User: The target is xanthine phosphoribosyltransferase from Bacteria, and the binder is a nanobody.
Target sequence: MSKVKVRLEFHTISARLRELKLPEVDVVVGIARGGIVPASMVAHQLGVPLVLLHLNYRDDHNRPQRPQPQLLQPIPFDPTGKRVLLVDDVSVTGATLQAAQTYLKGATLTTLTLKGKADLVLFPEVHDCVDWPWRVE
Starting nanobody, numbered sequentially along the chain: QVQLQESGGGLVQAGGSLRLSCAASGSIDDFNAKGWYRQAPGKEREFVAAILWSGRTEYADSVKGRFTISRDNAKNTVYLQMNSLKPEDTAVYYCAVAKQLGSPPEYWGQGTQVTVSS

Co-folded model of the target and the binder:
Amino acid sequence: MSKVKVRLEFHTISARLRELKLPEVDVVVGIARGGIVPASMVAHQLGVPLVLLHLNYRDDHNRPQRPQPQLLQPIPFDPTGKRVLLVDDVSVTGATLQAAQTYLKGATLTTLTLKGKADLVLFPEVHDCVDWPWRVE
Amino acid sequence: QVQLQESGGGLVQAGGSLRLSCAASGSIDDFNAKGWYRQAPGKEREFVAAILWSGRTEYADSVKGRFTISRDNAKNTVYLQMNSLKPEDTAVYYCAVAKQLGSPPEYWGQGTQVTVSS
Repeated sequence: MSKVKVRLEFHTISARLRELKLPEVDVVVGIARGGIVPASMVAHQLGVPLVLLHLNYRDDHNRPQRPQPQLLQPIPFDPTGKRVLLVDDVSVTGATLQAAQTYLKGATLTTLTLKGKADLVLFPEVHDCVDWPWRVE
Repeated sequence: QVQLQESGGGLVQAGGSLRLSCAASGSIDDFNAKGWYRQAPGKEREFVAAILWSGRTEYADSVKGRFTISRDNAKNTVYLQMNSLKPEDTAVYYCAVAKQLGSPPEYWGQGTQVTVSS
């Protein structure tokens, strides 16, 4: 029933990104893997460095698991005093963004997603699943 | 459907404090910006404060340092603590929610009067 997919093209995403009033930031942080492309696009637009965070939820083959994303690598910069734009593609519950915020303590943080829960959302009107132009089946 | 109801307004002397509350009848979790606007007689409605999904706050320059926005998501409620009130703060205060910062508010409360006497 809810399996309708909306196709959004690169040019549509880029145009929306240019229309969005983004804060002045020192660095863009993308949440891998879904955030890699949108974070790269916005870092290019703003002319600032890009850093990627790799988070994973522990998997328990036999038990239900609460989402407790863990950073797979140390933060490669000191976030203290930095203005950070934290980017992911979709945020349904917000758990991934909230976990990433804890690893960026000391920064002035703004969150951006293409869809879902964040401070800034590129497509707040889109509720259906999206077929992103960079996805390969 | 969402209904927003403000409370906590009233008459207060300059230098005093008031705390406004905005209770929502429906879930506002899908609105990434929640905030307050005000309208003085004969003037256009103006932005006062907002709290964003991450907890980041924004304030109009005229209230920065004196007003503090906060929220209690479990109670589906947004608050505005107003300190060091001035006669210029006299207005009807409206609670509002929007999909995101910069989007037009989708729902408005009915407003609560704040009157600051000299």
Structures and outcomes alike are computed here, not measured: each verdict on binding is a prediction drawn from a modelled interface. Take D29Y with N32D, both in CDR1. Would this design outcompete the running best, which for now is the starting nanobody?

Model: No, plausibly it would lose; the predicted binding is weaker, and the starting nanobody stays the running best. In that nanobody, the N32 side chain hydrogen-bonds to the backbone of the target's G116 and A118 and rests against A118, while D29 only grazes K117. The variant's modelled pose is too uncertain to say which contacts survive. D32 is close to asparagine in size but carries a negative charge, so a neutral amide may simply suit those two backbone partners better. With both edits made together, D29Y could share the blame.

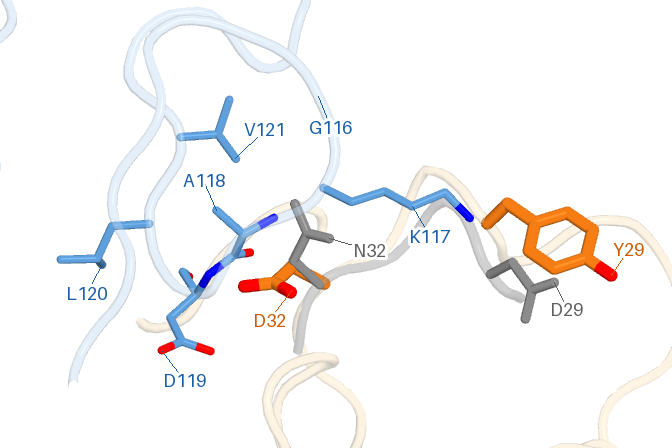
D29Y and N32D laid onto the earlier design's pose, with the old side chains in gray, the new ones in orange and the target's G116, K117, A118, D119, L120 and V121 in blue. Only one of the repeated predictions is pictured each time, with dashes for its possible hydrogen bonds; a bond that most other predictions lack is treated as absent in the text.

User: What's the verdict on W53E in CDR2 together with Q100V in CDR3?

Model: Unfavourable, with weaker predicted binding, so the starting nanobody is kept. W53 lies across the target's G94, L97, Q98, K117 and A118, and its backbone hydrogen-bonds to D119. Q100 sits against V121 and reaches that residue's backbone with a side-chain hydrogen bond. No reliable pose comes out for the variant. Glutamate is smaller than tryptophan, charged and not aromatic, so it probably can't cover the same broad patch. Valine has no polar group with which to replace glutamine's hydrogen bond. Either change could hurt, and the pair doesn't separate them.

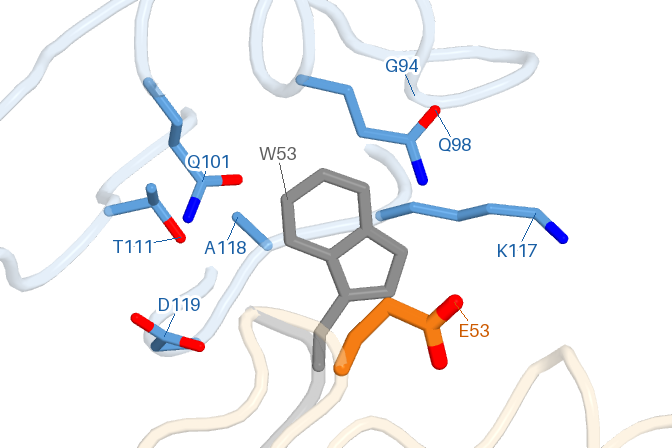
W53E laid onto the earlier design's pose, near the target's G94, Q98, Q101, T111, K117, A118 and D119.

User: Pick the right word for the predicted binding of R56L plus Q100S, in CDR2 and CDR3: stronger or weaker?

Model: Stronger, and by a large margin in the prediction. This design becomes the running best, so L56 and S100 carry forward. R56 hydrogen-bonds to the target's T110; L56 packs against T110 instead. S100 keeps what Q100 had, a side-chain hydrogen bond to the backbone of V121 and packing on V121. Elsewhere, N32 now also packs on K117, and the backbone of L101 pairs with the backbone of D119. A shorter polar side chain at 100 may let CDR3 sit closer while still bonding to V121, but the gain belongs to the pair, not to either edit alone.

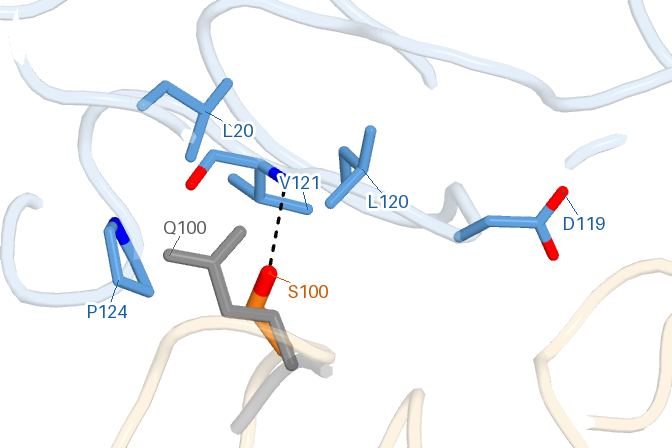
Q100S beside the target's L20, D119, L120, V121 and P124.

User: True or false: compared with the running best, N32W with L56T changes predicted binding to the target very little.

Model: False; predicted binding deteriorates badly, and the running best keeps N32 and L56. N32 holds the backbone of G116 and A118 through its side chain and packs on K117 and A118, while L56 packs on T110. Neither new residue has a pose clear enough to read. Tryptophan is far bulkier than asparagine and lacks its amide, so it is a likely misfit in a spot that seems to reward a compact polar group. L56T also trades a greasy side chain for a smaller polar one, and its share of the loss is unknown.

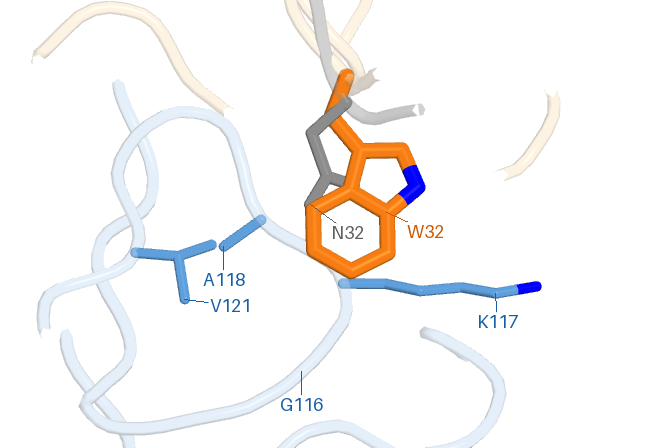
N32W near the target's G116, K117, A118 and V121.

User: Rate D29L plus L52R, in CDR1 and CDR2, as a modification to the binder's binding.

Model: Harmful, most likely, with much weaker predicted binding; the running best is unchanged. D29 makes only slight contact with K117, and L52 packs on D119. The model gives no dependable placement for either replacement. On charge alone, an arginine facing the target's D119 might look attractive, yet the prediction goes the other way. The contacts don't explain why, and they can't divide the loss between the two edits.

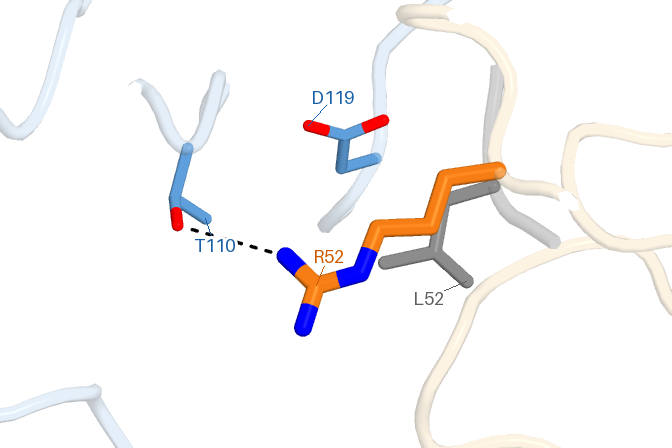
L52R near the target's T110 and D119.

User: Would S100Q with L101Y, both in CDR3, outcompete the running best?

Model: Plausibly not; it is predicted to lose by a wide margin, so S100 and L101 remain. Here the contacts can be read. Q100 still hydrogen-bonds to the backbone of V121 through its side chain, and it packs on P124 as well as V121. Y101 still rests on L120 but loses the backbone-to-backbone hydrogen bond with D119 that L101 had, and N32 no longer packs on K117. Two larger side chains in a row may push this part of CDR3 out of its earlier position. The extra touch on P124 evidently doesn't make up for that in the prediction.

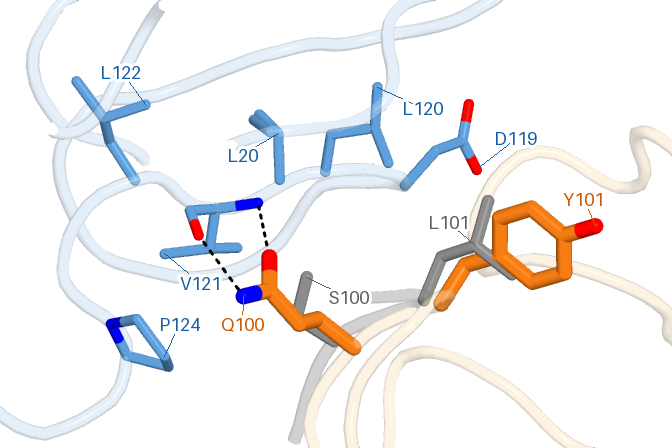
S100Q and L101Y among the target's L20, D119, L120, V121, L122 and P124.

User: What's the verdict on W53F, made by itself?

Model: Neutral; predicted binding is about the same, and the running best keeps W53. Tryptophan packs on G94, L97, Q98, T111, K117 and A118, with its backbone hydrogen-bonded to D119. F53 keeps all of that except the packing on T111. Phenylalanine is smaller but still flat and aromatic, which is probably enough to cover most of the same surface.

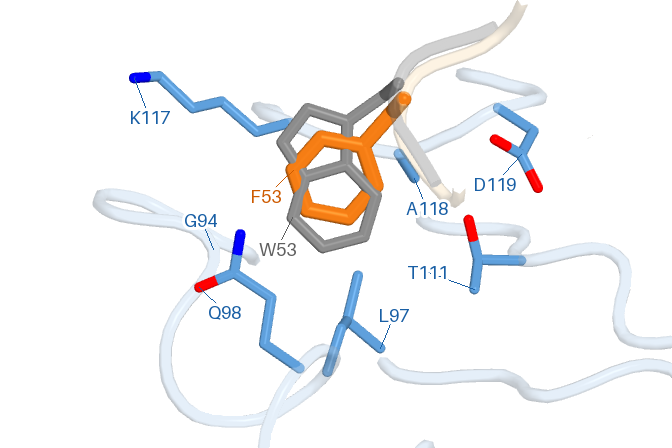
W53F over the target's G94, L97, Q98, T111, K117, A118 and D119.

User: Pick the right word for the predicted binding of L101N, also a lone edit: stronger or weaker?

Model: Stronger, a plain predicted gain, and N101 joins the running best. L101 packs on L120 and pairs backbone to backbone with D119. N101 gives up the packing but keeps the pairing. Nearby, K99 and S100 both now pack on P124, while L56 loses its packing on T110. A smaller, polar side chain at 101 may let the loop settle against P124. As this is a single edit, the predicted gain can be credited to it.

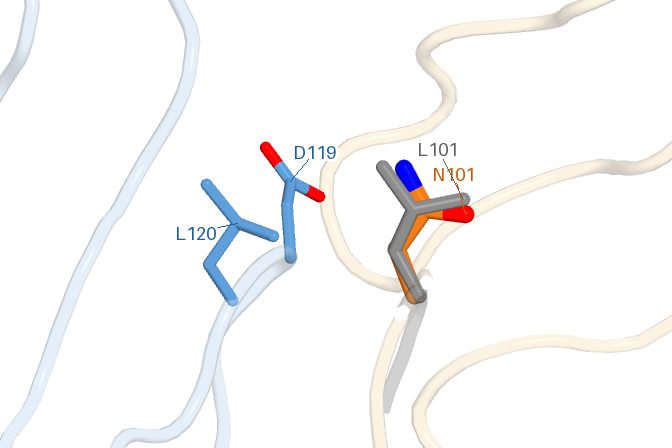
L101N beside the target's D119 and L120.

User: True or false: W53S with S100V changes predicted binding very little compared with the running best.

Model: False; binding is predicted to be far weaker, and W53 and S100 stay. W53 covers G94, L97, Q98, K117 and A118, and S100 hydrogen-bonds to the backbone of V121 while packing on V121 and P124. The variant's interface can't be modelled with any certainty. Serine is tiny and not aromatic, so it likely leaves most of tryptophan's patch uncovered, and valine at 100 can't make a side-chain hydrogen bond. Both are plausible causes, and neither is isolated.

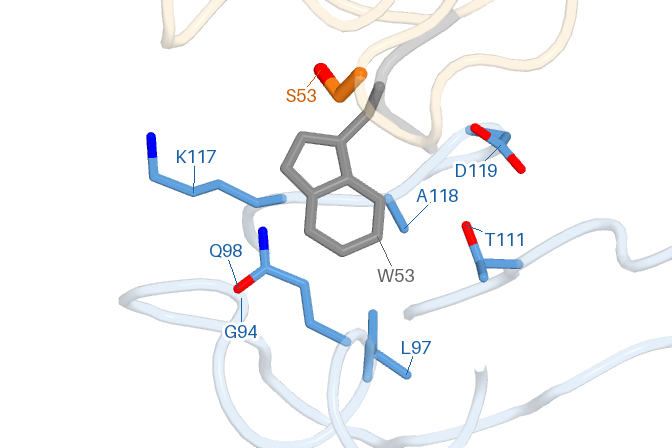
W53S laid onto the earlier design's pose, near the target's G94, L97, Q98, T111, K117, A118 and D119.

User: Rate N32Y, alone this time, as a modification to the binder's binding.

Model: Harmful, most likely, with a large predicted loss; N32 remains in the running best. That asparagine bonds through its side chain to the backbone of G116 and A118 and packs on K117 and A118. Tyrosine's pose is too unsure to show what replaces this. Tyrosine has a polar hydroxyl, so polarity alone doesn't seem to be enough; its bulky ring probably doesn't fit where the small amide does. No second edit clouds this one, so the predicted loss belongs to N32Y.

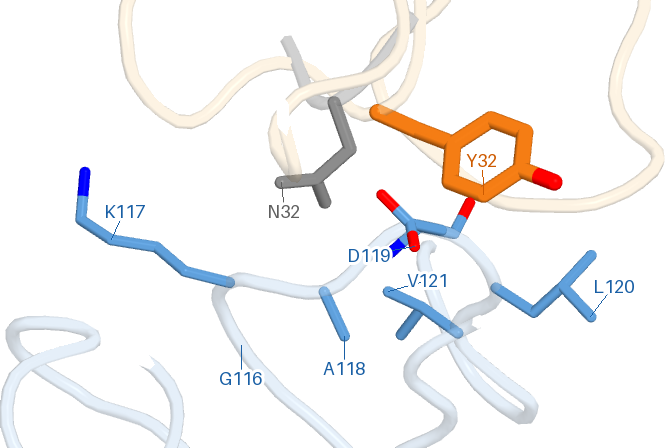
N32Y laid onto the earlier design's pose, near the target's G116, K117, A118, D119, L120 and V121.

User: Would W53L plus L56V, both in CDR2, outcompete the running best?

Model: No, plausibly it would lose, and heavily; the running best holds. W53 has its wide packing from G94 to A118, and L56 now makes only light contact with L109, T110 and D119. Neither replacement can be placed reliably. Leucine is greasy but not aromatic, so the site under residue 53 may want a broad ring and not just any hydrophobic side chain. L56V is a milder change, though its effect can't be ruled out.

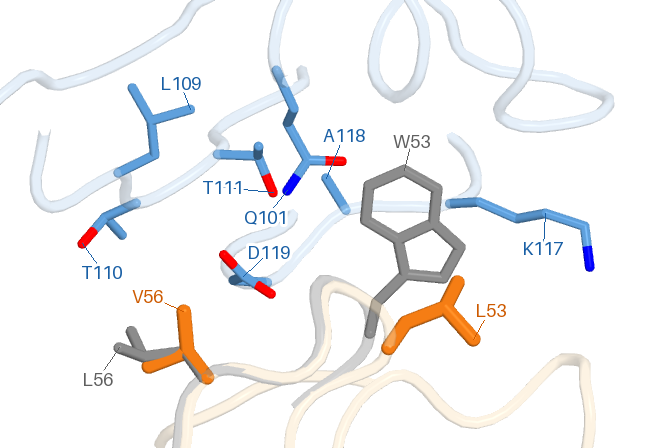
W53L and L56V laid onto the earlier design's pose, near the target's Q101, L109, T110, T111, K117, A118 and D119.

User: What's the verdict on L52Y with N101F, in CDR2 and CDR3?

Model: Unfavourable, with weaker predicted binding, so L52 and N101 are kept. Y52 packs on D119 just as L52 does. F101 keeps the backbone pairing with D119 and adds packing on L120. The cost shows up next door: S100 loses its hydrogen bond to the backbone of V121 and its packing on P124, and touches L120 instead. A bulky ring at 101 may crowd S100 out of place, though L52Y could also contribute.

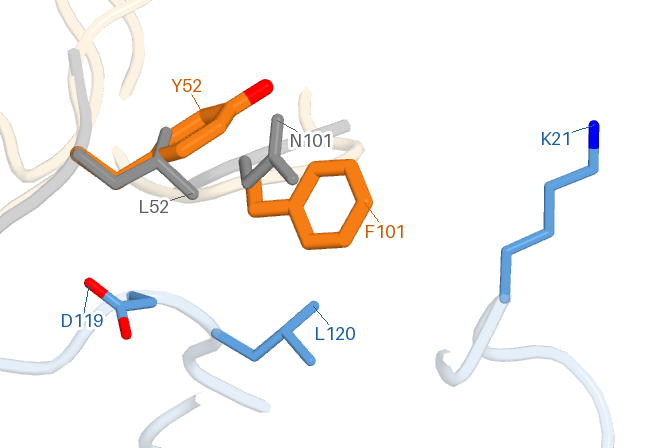
L52Y and N101F near the target's K21, D119 and L120.

User: Pick the right word for the predicted binding of L56R plus S100Q, which restores the starting residues at both positions: stronger or weaker?

Model: Weaker, by a wide predicted margin, and the running best keeps L56 and S100. L56 touches L109, T110 and D119 only lightly, while S100 bonds to the backbone of V121 and packs on V121 and P124. The variant has no trustworthy pose. Both restored side chains are longer, and that added length may no longer fit the closer arrangement. The result agrees with the earlier gain from R56L and Q100S, but again it tests them only as a pair.

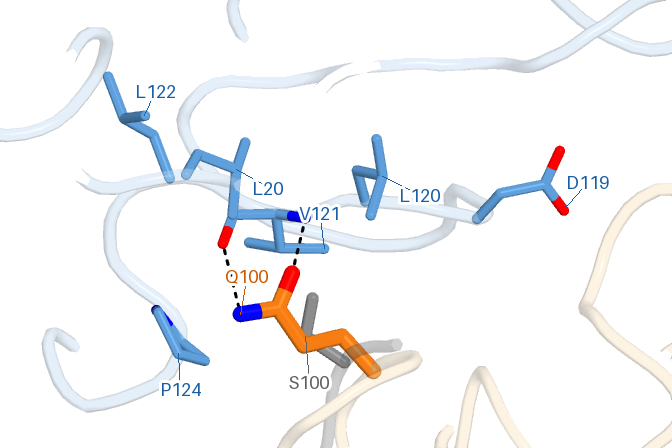
S100Q near the target's L20, D119, L120, V121, L122 and P124.

User: True or false: N32Y with L52I changes predicted binding very little.

Model: False; predicted binding deteriorates sharply, and nothing is carried forward. N32 has its bonds to the backbone of G116 and A118, and L52 packs on D119. The new contacts can't be read with any assurance. N32Y alone is already predicted to be very damaging, so its bulk probably accounts for much of this. What L52I adds is unclear.

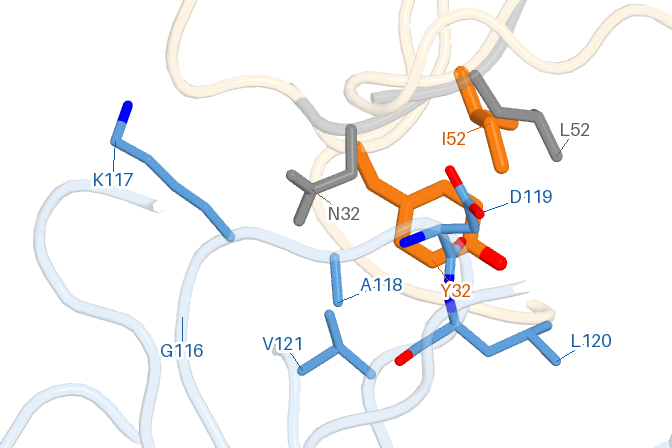
N32Y and L52I laid onto the earlier design's pose, near the target's G116, K117, A118, D119, L120 and V121.

User: Rate L56D plus S100F as a modification to the binder's binding.

Model: Harmful, most likely, and strongly so in the prediction; L56 and S100 stay. L56 lightly touches L109, T110 and D119, and S100 makes its hydrogen bond to V121 and packs on V121 and P124. No settled pose emerges for the variant. D56 would put a negative charge near the target's own D119, and F100 is large and can't form serine's side-chain hydrogen bond. Either could be at fault.

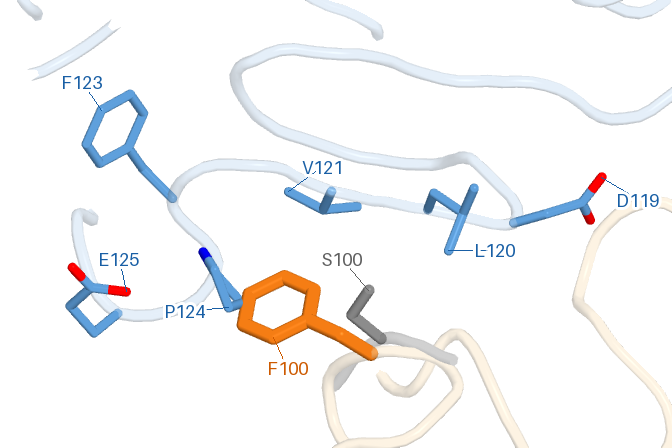
S100F laid onto the earlier design's pose, near the target's D119, L120, V121, F123, P124 and E125.

User: Would L52I with S100M outcompete the running best?

Model: Plausibly not; it is predicted to bind far more weakly, and the running best stands. L52 packs on D119, and S100 bonds to the backbone of V121 beside P124. The model can't settle where the new side chains go. Methionine is longer than serine and has no hydroxyl, so the V121 bond is probably lost. L52I is a subtle change in shape, and its part remains open.

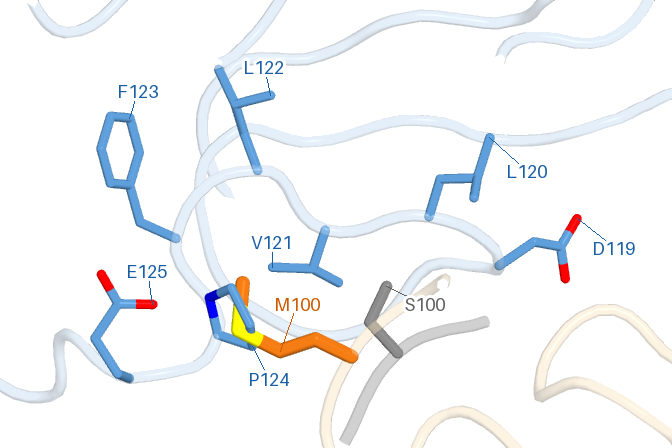
S100M laid onto the earlier design's pose, near the target's D119, L120, V121, L122, F123, P124 and E125.

User: What's the verdict on S54W plus L56T, both in CDR2?

Model: Unfavourable, with much weaker predicted binding; S54 and L56 are retained. S54 hydrogen-bonds to D119 through both its backbone and its side chain, and L56 lies lightly over L109, T110 and D119. The variant's pose is too doubtful to interpret. Tryptophan is much larger than serine and probably crowds this close contact with D119. L56T may add to the loss.

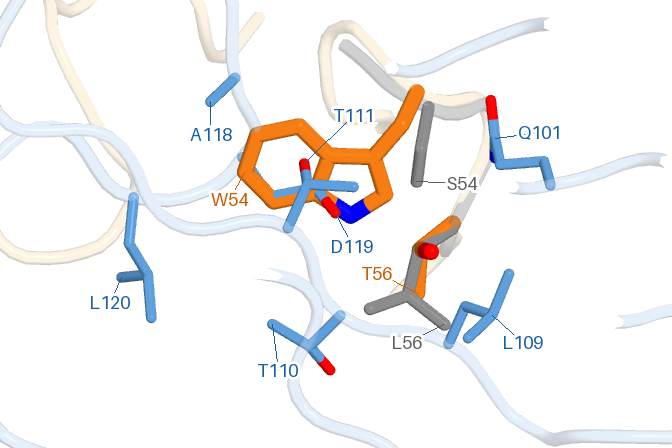
S54W and L56T laid onto the earlier design's pose, near the target's Q101, L109, T110, T111, A118, D119 and L120.

User: Pick the right word for the predicted binding of L52F with N101R: stronger or weaker?

Model: Stronger, a plain predicted gain, and the design becomes the running best. F52 packs on D119 as L52 does. R101 keeps the backbone pairing with D119 and adds packing on L120, while L56 now packs properly on T110 and D119. Arginine's long, flexible chain may reach L120 without disturbing S100, which keeps its bond to V121. The two edits come together, so neither can claim the gain.

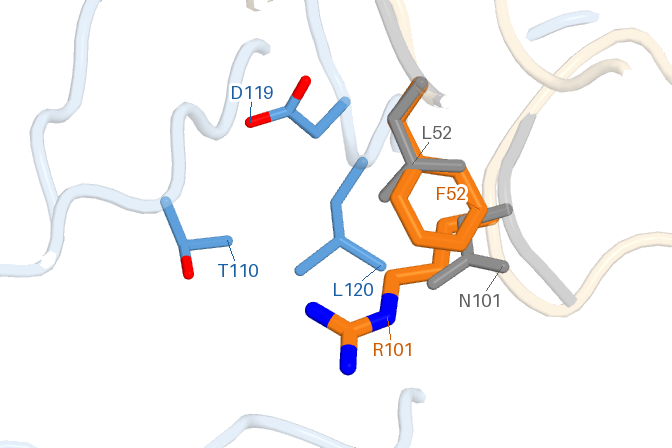
L52F and N101R near the target's T110, D119 and L120.

User: Which design is best overall, and how does it differ from the start?

Model: This last one. It carries L52F, R56L, Q100S and L101R relative to the starting nanobody, and its predicted binding is far stronger.
Final nanobody: QVQLQESGGGLVQAGGSLRLSCAASGSIDDFNAKGWYRQAPGKEREFVAAIFWSGLTEYADSVKGRFTISRDNAKNTVYLQMNSLKPEDTAVYYCAVAKSRGSPPEYWGQGTQVTVSS

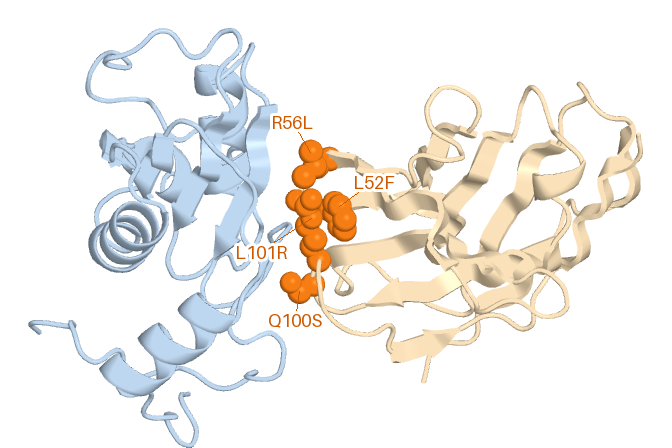
The whole final complex, with the target in pale blue, the binder in pale orange and the side chains that differ from the start as orange spheres.

User: So what does this target want from a binder?

Model: The predictions favor a binder that grips the loop from G116 to V121 and spreads over the neighbouring helix at L97 and Q98. Position 32 wants a compact, neutral amide: asparagine reaches the backbone of G116 and A118, tyrosine alone is predicted to be very harmful, and aspartate and tryptophan fail in pairs. Position 53 wants a broad aromatic ring. Tryptophan and phenylalanine look equivalent, while glutamate, serine and leucine all appear in losing pairs.

Position 100 favors a small polar side chain that bonds to the backbone of V121. Serine is in every improved design, whereas valine, glutamine, phenylalanine and methionine lose, always alongside another edit. At 101, keep the backbone pairing with D119 and avoid bulky rings; asparagine helps on its own, and arginine does well together with L52F.

The evidence is softer in the rest of CDR2. Leucine at 56 looks better than arginine, threonine, valine or aspartate, and phenylalanine at 52 is in the best design, but every test of these positions was paired. Serine at 54 suits D119, and tryptophan there is best avoided, again on paired evidence. D30, which forms a salt bridge with K117 in the final model, and K99, which packs on P124, were never varied, so keeping them is the cautious choice.